The target is a Wzt C-terminal domain-containing protein from unclassified Candidatus Omnitrophota.

Target sequence: MDIKPNLQFSVVCDDVRREDNGKFMLLGIFEAINAKEFPARHHTLFVANRWCKGEGSFTQKIRIINTKDKAVVFQTEEQPFQLSDIDTHHTIISRFNNLLFPDPGKYWVEVFLNNELILNYPIMLREMENKKDNIG

Starting binder: SNLDKIKEAVEEIREENGDDDVLELDYEKKDDGTVKVYVTSDDDDALLDFFFLVNDLDLDFNAMVLPGGGLVIITVED

All structures and effects on binding described here, however believable, are computed rather than measured.

## Variant 1

Q: What does N55L/L59I do to the starting binder?

A: It scores far below the start. N55, in the binder's second helix, hydrogen-bonds to target D15 and R95, while loop residue L59 bonds to R95 through its backbone. The variant cannot be placed reliably on the target. Leucine lacks asparagine's polar group, a plausible cause, though either change could contribute.

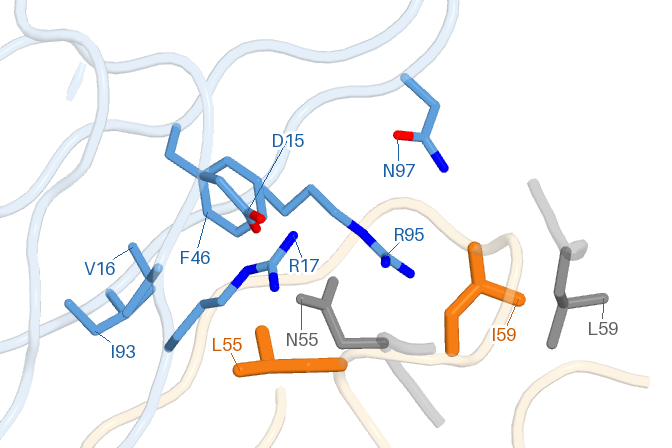
N55L/L59I near target D15 and R95, with old side chains gray, new ones orange and target residues blue. These views use one predicted model apiece and draw its polar contacts as dashes; the description keeps to bonds found in a majority of the models.

## Variant 2

Q: How does M64K/P67L fare?

A: It lands far below the running best, still the starting design. Binder M64, on strand 3, lies against target T76 and Q79, and loop residue P67 grazes target H90 and T91. No dependable binding position emerges. Lysine may bring charge where a neutral chain fits better.

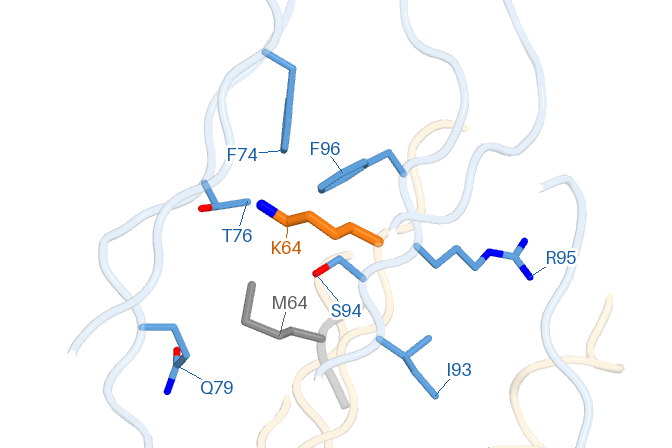
M64K, overlaid on the earlier pose, near target T76 and Q79.

## Variant 3

Q: What about F52W/D60N/N62K?

A: This scores far below the running best. The binder's helical F52 nestles against target V16, R17, R18 and F24. Loop residue D60 hydrogen-bonds to target H43 and N98, and strand residue N62 meets target F96 and N97. The variant's placement is uncertain, so crowding by tryptophan is only a guess.

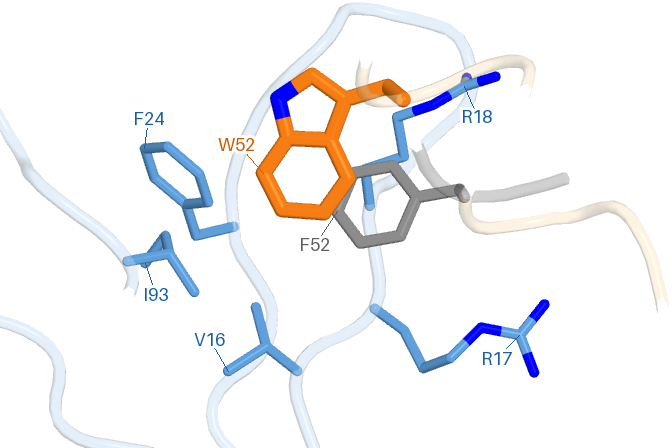
F52W beside target V16, R17, R18 and F24.

## Variant 4

Q: Where does F52A/N62E/P67I come out?

A: Far below the running best. Alanine gives up the F52 ring's contacts, probably a costly loss. Binder E62 pairs backbones with target N97, and I67 reaches target F81 and H90, but L59 loses its bond to target R95 and L66 leaves target Q79.

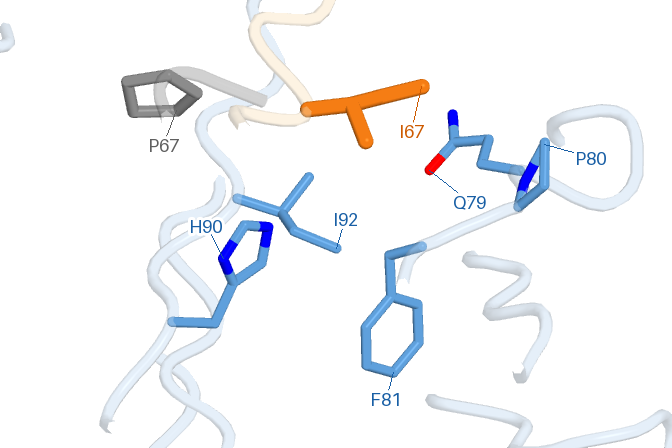
P67I near target F81 and H90, with the old binder overlaid on the new pose.

## Variant 5

Q: And D60R/L66V/G69A?

A: The score falls far below the running best. Arginine forfeits D60's hydrogen bonds and only brushes target N97. On binder strand 3, L66 fills space among target Q79, F81 and I92, which the shorter valine apparently cannot do. Loop position 69 skims target H90 either way.

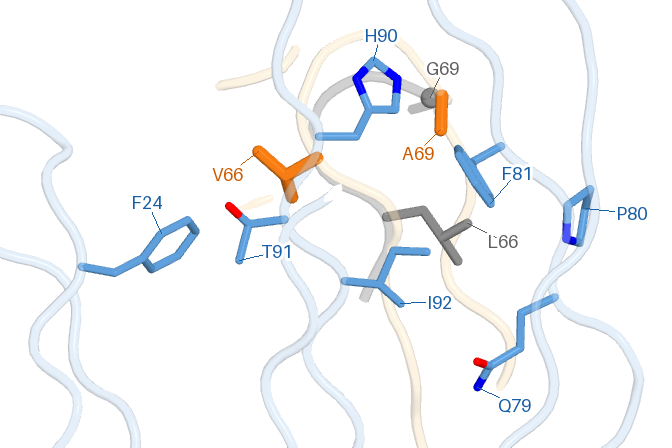
L66V/G69A near target Q79, F81, H90 and I92.

## Variant 6

Q: What happens with A63F/I73L?

A: It scores far below the running best. On binder strand 3, F63 keeps alanine's backbone pairing with target R95 and adds contact with target F74 and F96. However, binder V65 loses target I93 and M64 loses target Q79, suggesting that the ring displaces the strand. Position 73, on strand 4, loses a faint touch with Q79.

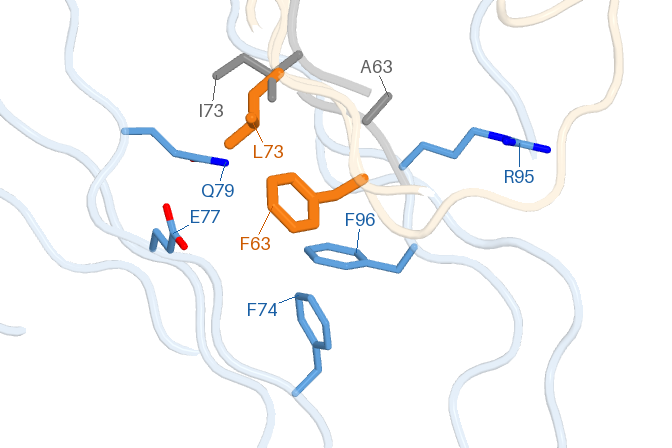
A63F/I73L near target F74, Q79, R95 and F96.

## Variant 7

Q: How does M64V/I73G compare?

A: It scores below the running best. Valine retains target Q79 but not T76, perhaps for lack of methionine's reach, and binder L66 slips off Q79. Glycine at 73 makes no lasting contact and may also loosen its own strand.

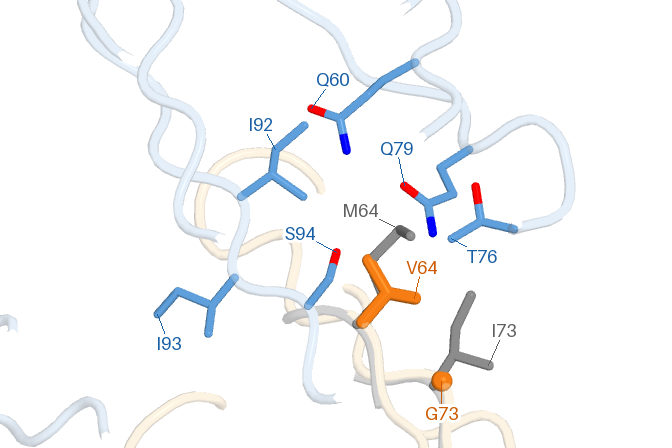
M64V/I73G near target T76 and Q79.

## Variant 8

Q: What comes of F52Y/I73S?

A: A score far below the running best, with no trustworthy placement. Tyrosine adds a hydroxyl to the ring lying by target V16 and F24, where it may not fit. Serine replaces an isoleucine that hardly meets the target but could support the binder's fold.

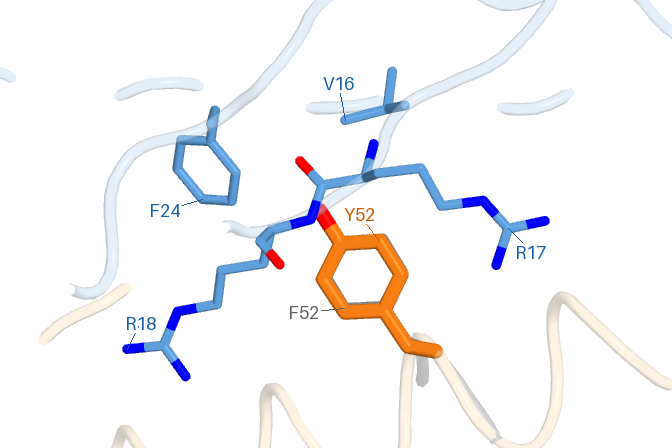
F52Y, overlaid on the earlier pose, beside target V16, R17, R18 and F24.

## Variant 9

Q: How does L59Y/A63R do?

A: It comes in far below the running best. Both binder positions lose their backbone bonds to target R95, with Y59 grazing target N97 and R63 resting on target F96. The binder moves, gaining a salt bridge from D58 to R95 but breaking the one from D45 to target R18. The larger side chains may force that move.

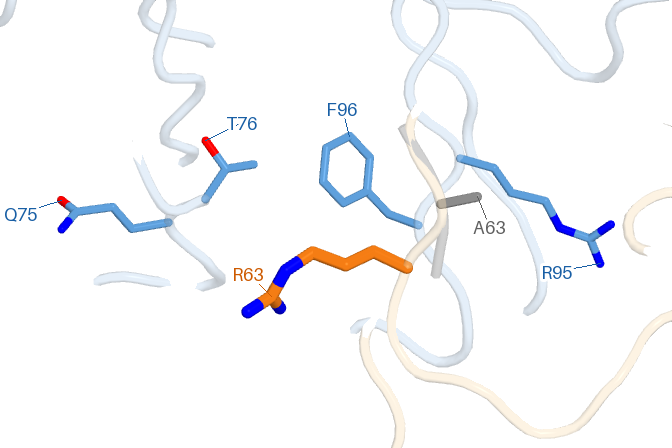
A63R near target R95 and F96.

## Variant 10

Q: What is the effect of K36R/F61N?

A: The variant scores far below the running best. On binder strand 2, arginine preserves lysine's salt bridge to target E77. In the loop, N61 hydrogen-bonds to target R95 and N97, but the phenylalanine ring that lay along R95 is gone. That nonpolar surface may be worth more than polar bonds here.

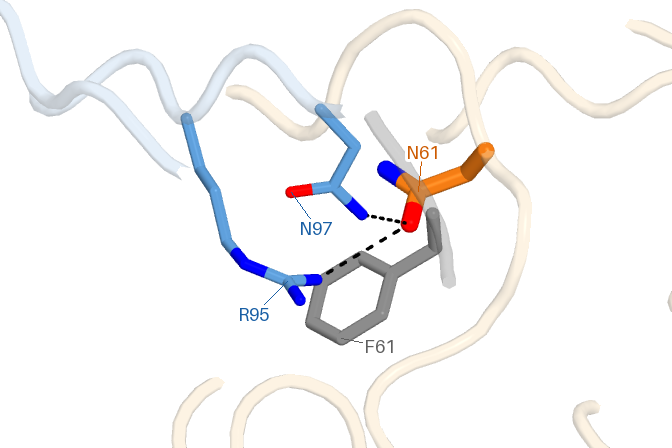
F61N beside target R95 and N97.

## Variant 11

Q: Where does L59I/G68E land?

A: Above the running best, and both changes carry forward. Binder loop residue G68 hardly touched target H90, whereas glutamate lies against the histidine and hydrogen-bonds to it. This is the likelier gain, since I59 loses the backbone bond to target R95. Tolerance of L59I here also casts suspicion on N55L in variant 1.

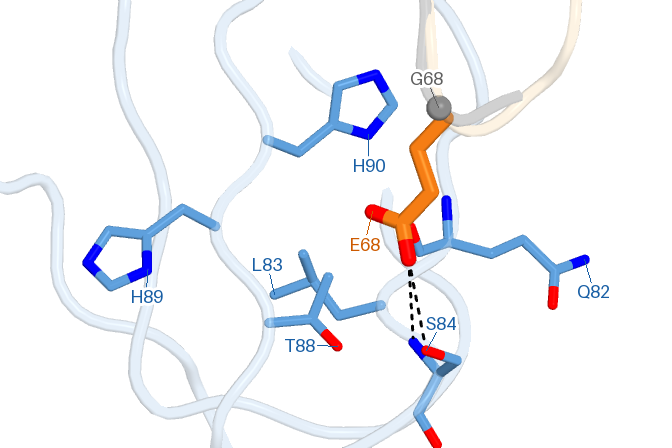
G68E near target H89 and H90.

## Variant 12

Q: What does M64L/E68S do?

A: It scores far below the new running best. Binder M64 spans target T76, Q79 and I92, but leucine keeps only Q79, which L66 again loses. Serine still touches target H90 without the hydrogen bond. Both replacements may lack the necessary reach.

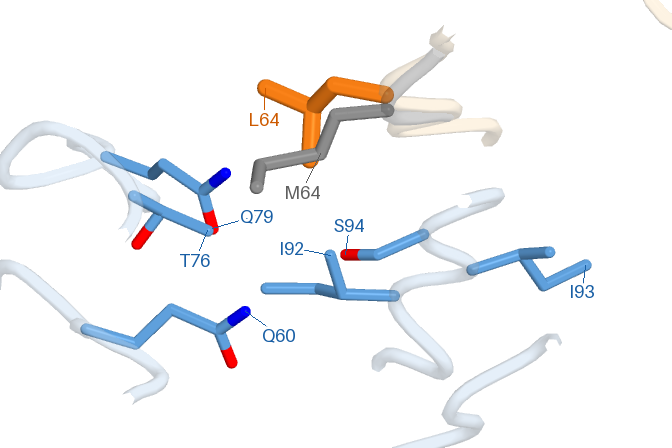
M64L near target T76, Q79 and I92.

## Variant 13

Q: How about D56T/M64W?

A: This falls far below the running best. Neutral threonine removes the salt bridge from the binder's second helix to target R17. Tryptophan meets target Q79 and S94 but abandons T76 and I92, so a rigid ring seems a poor substitute for flexible methionine.

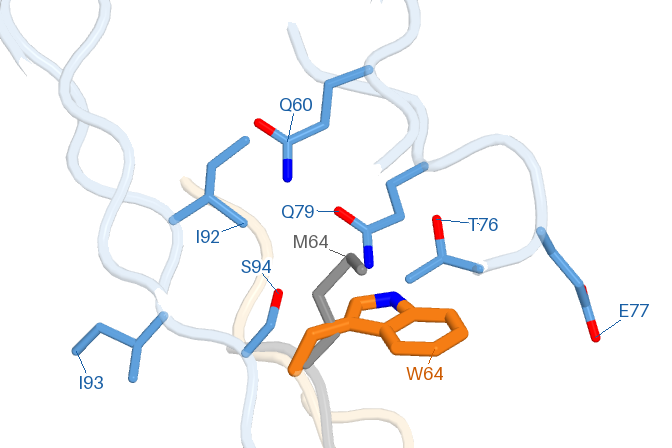
M64W near target T76, Q79, I92 and S94.

## Variant 14

Q: How does A63V/E68K turn out?

A: Its score is far below the running best. Valine loses the backbone pairing with target R95, and binder F61 and N62 lose their bonds to target R95 and N97. Lysine reverses the charge at 68 and trades target H90 for a glancing touch on H89. Either disruption could account for the drop.

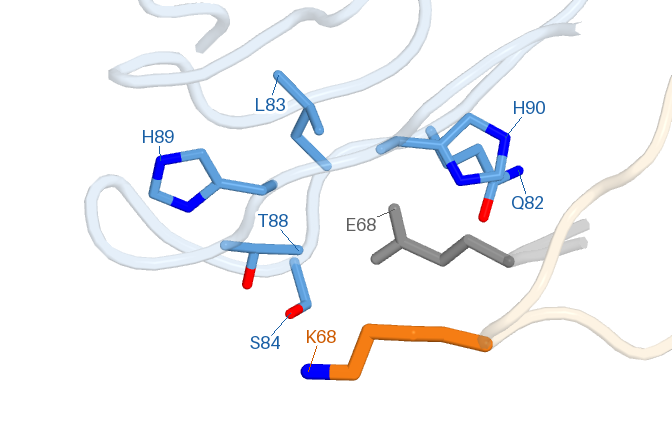
E68K near target H89 and H90.

## Variant 15

Q: What follows from N62D/A63S?

A: The design scores far below the running best. Binder D62 pairs backbones with target N97, S63 leans on target F96, and the pairing with target R95 passes from position 63 to M64. The strand appears to slip, and the repositioned binder loses its salt bridges to target R17 and R18.

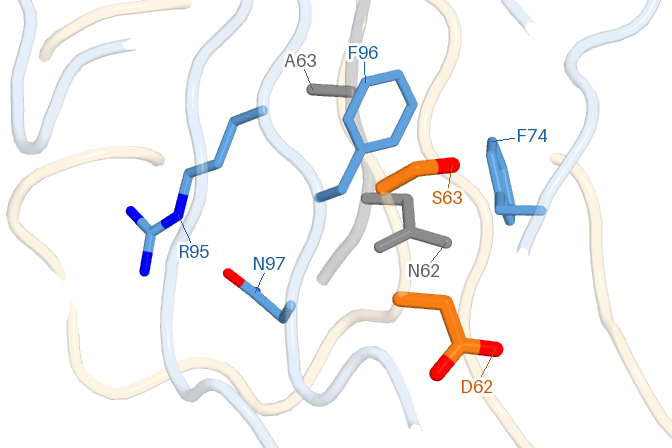
N62D/A63S near target R95, F96 and N97.

## Variant 16

Q: And E24S/L47I/V76A?

A: Far below the running best. These binder positions, in strand 1, helix 2 and strand 4, make no persistent target contact before or after. Yet binder D56 loses target R17, F61 its bond to target R95, and L66 target I92. Direct contacts do not explain this, though an altered fold might.

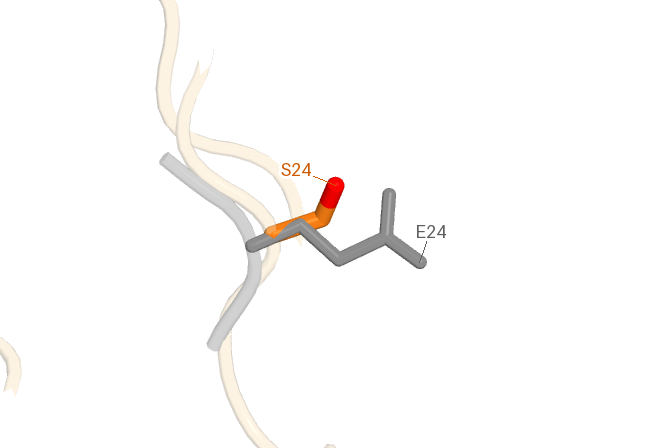
E24S, with no target residue close enough to draw.

## Variant 17

Q: How does A63E/L66V/E68S fare?

A: It ends far below the running best. Binder E63 exchanges its pairing with target R95 for contact with target F74. V66 pairs backbones with target I93 but loses leucine's side-chain contacts, while S68 reaches target F81 and Q82. The strand seems to slide, and the helix's D45 and L48 lose target R18.

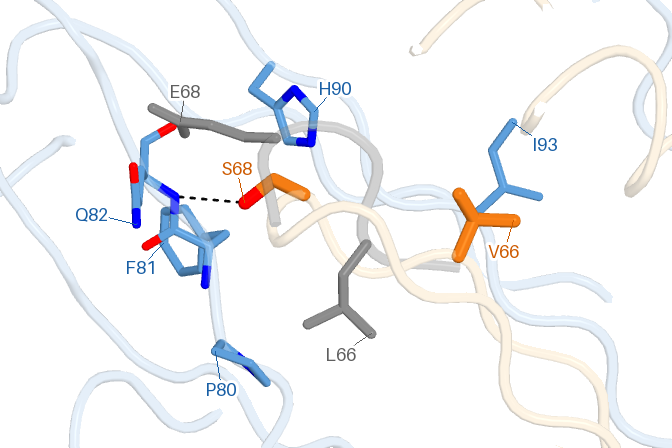
E68S/L66V near target F81, Q82, H90 and I93, with the old binder overlaid on the new pose.

## Variant 18

Q: What happens with D44E/P67V/D78Q?

A: It scores above the running best, and all these changes are kept. Binder V67 retains proline's contact with target F24, adds target T91 and pairs backbones with it. Valine has the backbone NH that proline lacks, so extended strand pairing is a plausible explanation, though untested alone. Helical position 44 still only grazes target R18, and terminal position 78 stays clear. Binder F51, L66 and E68 gain target F46, F81 and H89 respectively, although E68 loses its H90 hydrogen bond.

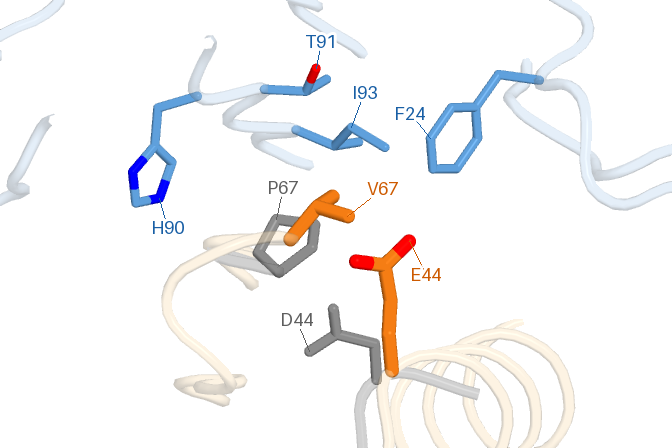
P67V/D44E, with target F24, H90, T91 and I93.

## Variant 19

Q: Where does N62K/M64L come out?

A: It scores below the running best. Lysine loses asparagine's hydrogen bond to the backbone of target N97. Leucine leaves target T76, Q79 and I92 to pair with R95, again suggesting a slipped strand. Binder D45 and N55 also lose their bonds to target R18 and D15.

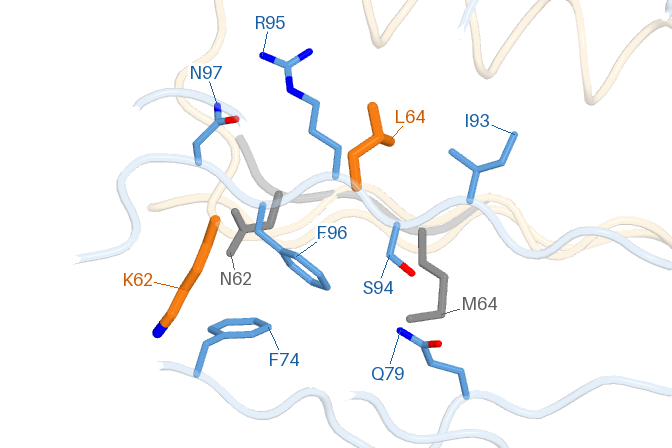
M64L/N62K near target Q79, R95 and N97.

## The final design

The best design overall is variant 18, carrying D44E/L59I/P67V/G68E/D78Q. It scores far above the start, with a confidently predicted interface.

Final binder: SNLDKIKEAVEEIREENGDDDVLELDYEKKDDGTVKVYVTSDDEDALLDFFFLVNDLDIDFNAMVLVEGGLVIITVEQ

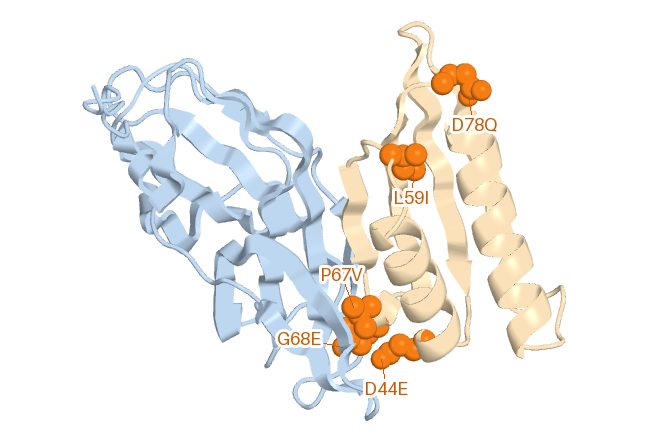
The final complex, with the target pale blue, the binder pale orange and side chains changed from the start as orange spheres.

## What this target wants

The predictions favor a binder strand running along the target's, with A63, V65 and V67 pairing with target R95, I93 and T91. Because changes came in groups, individual preferences remain inferences. Along this stretch they point to an aromatic ring at 61, asparagine at 62, a small alanine at 63, flexible methionine at 64 and leucine at 66, the last two covering target Q79 and I92. Glutamate at 68 suits target H89 and H90.

On the helix, the predictions favor nonpolar L48 and F52 against target R18 and F24, F51 against target F46, and polar N55 bonding to target D15 and R95. Acidic D45 and D49 complement target R18. Elsewhere, binder D60 bonds to target N97 and N98, and basic K36 meets target E77.

They argue against replacing binder F52, M64 or E68, enlarging A63, shortening L66, or trading the strand's alignment for new side-chain contacts. Even changes away from the interface can lower predicted binding.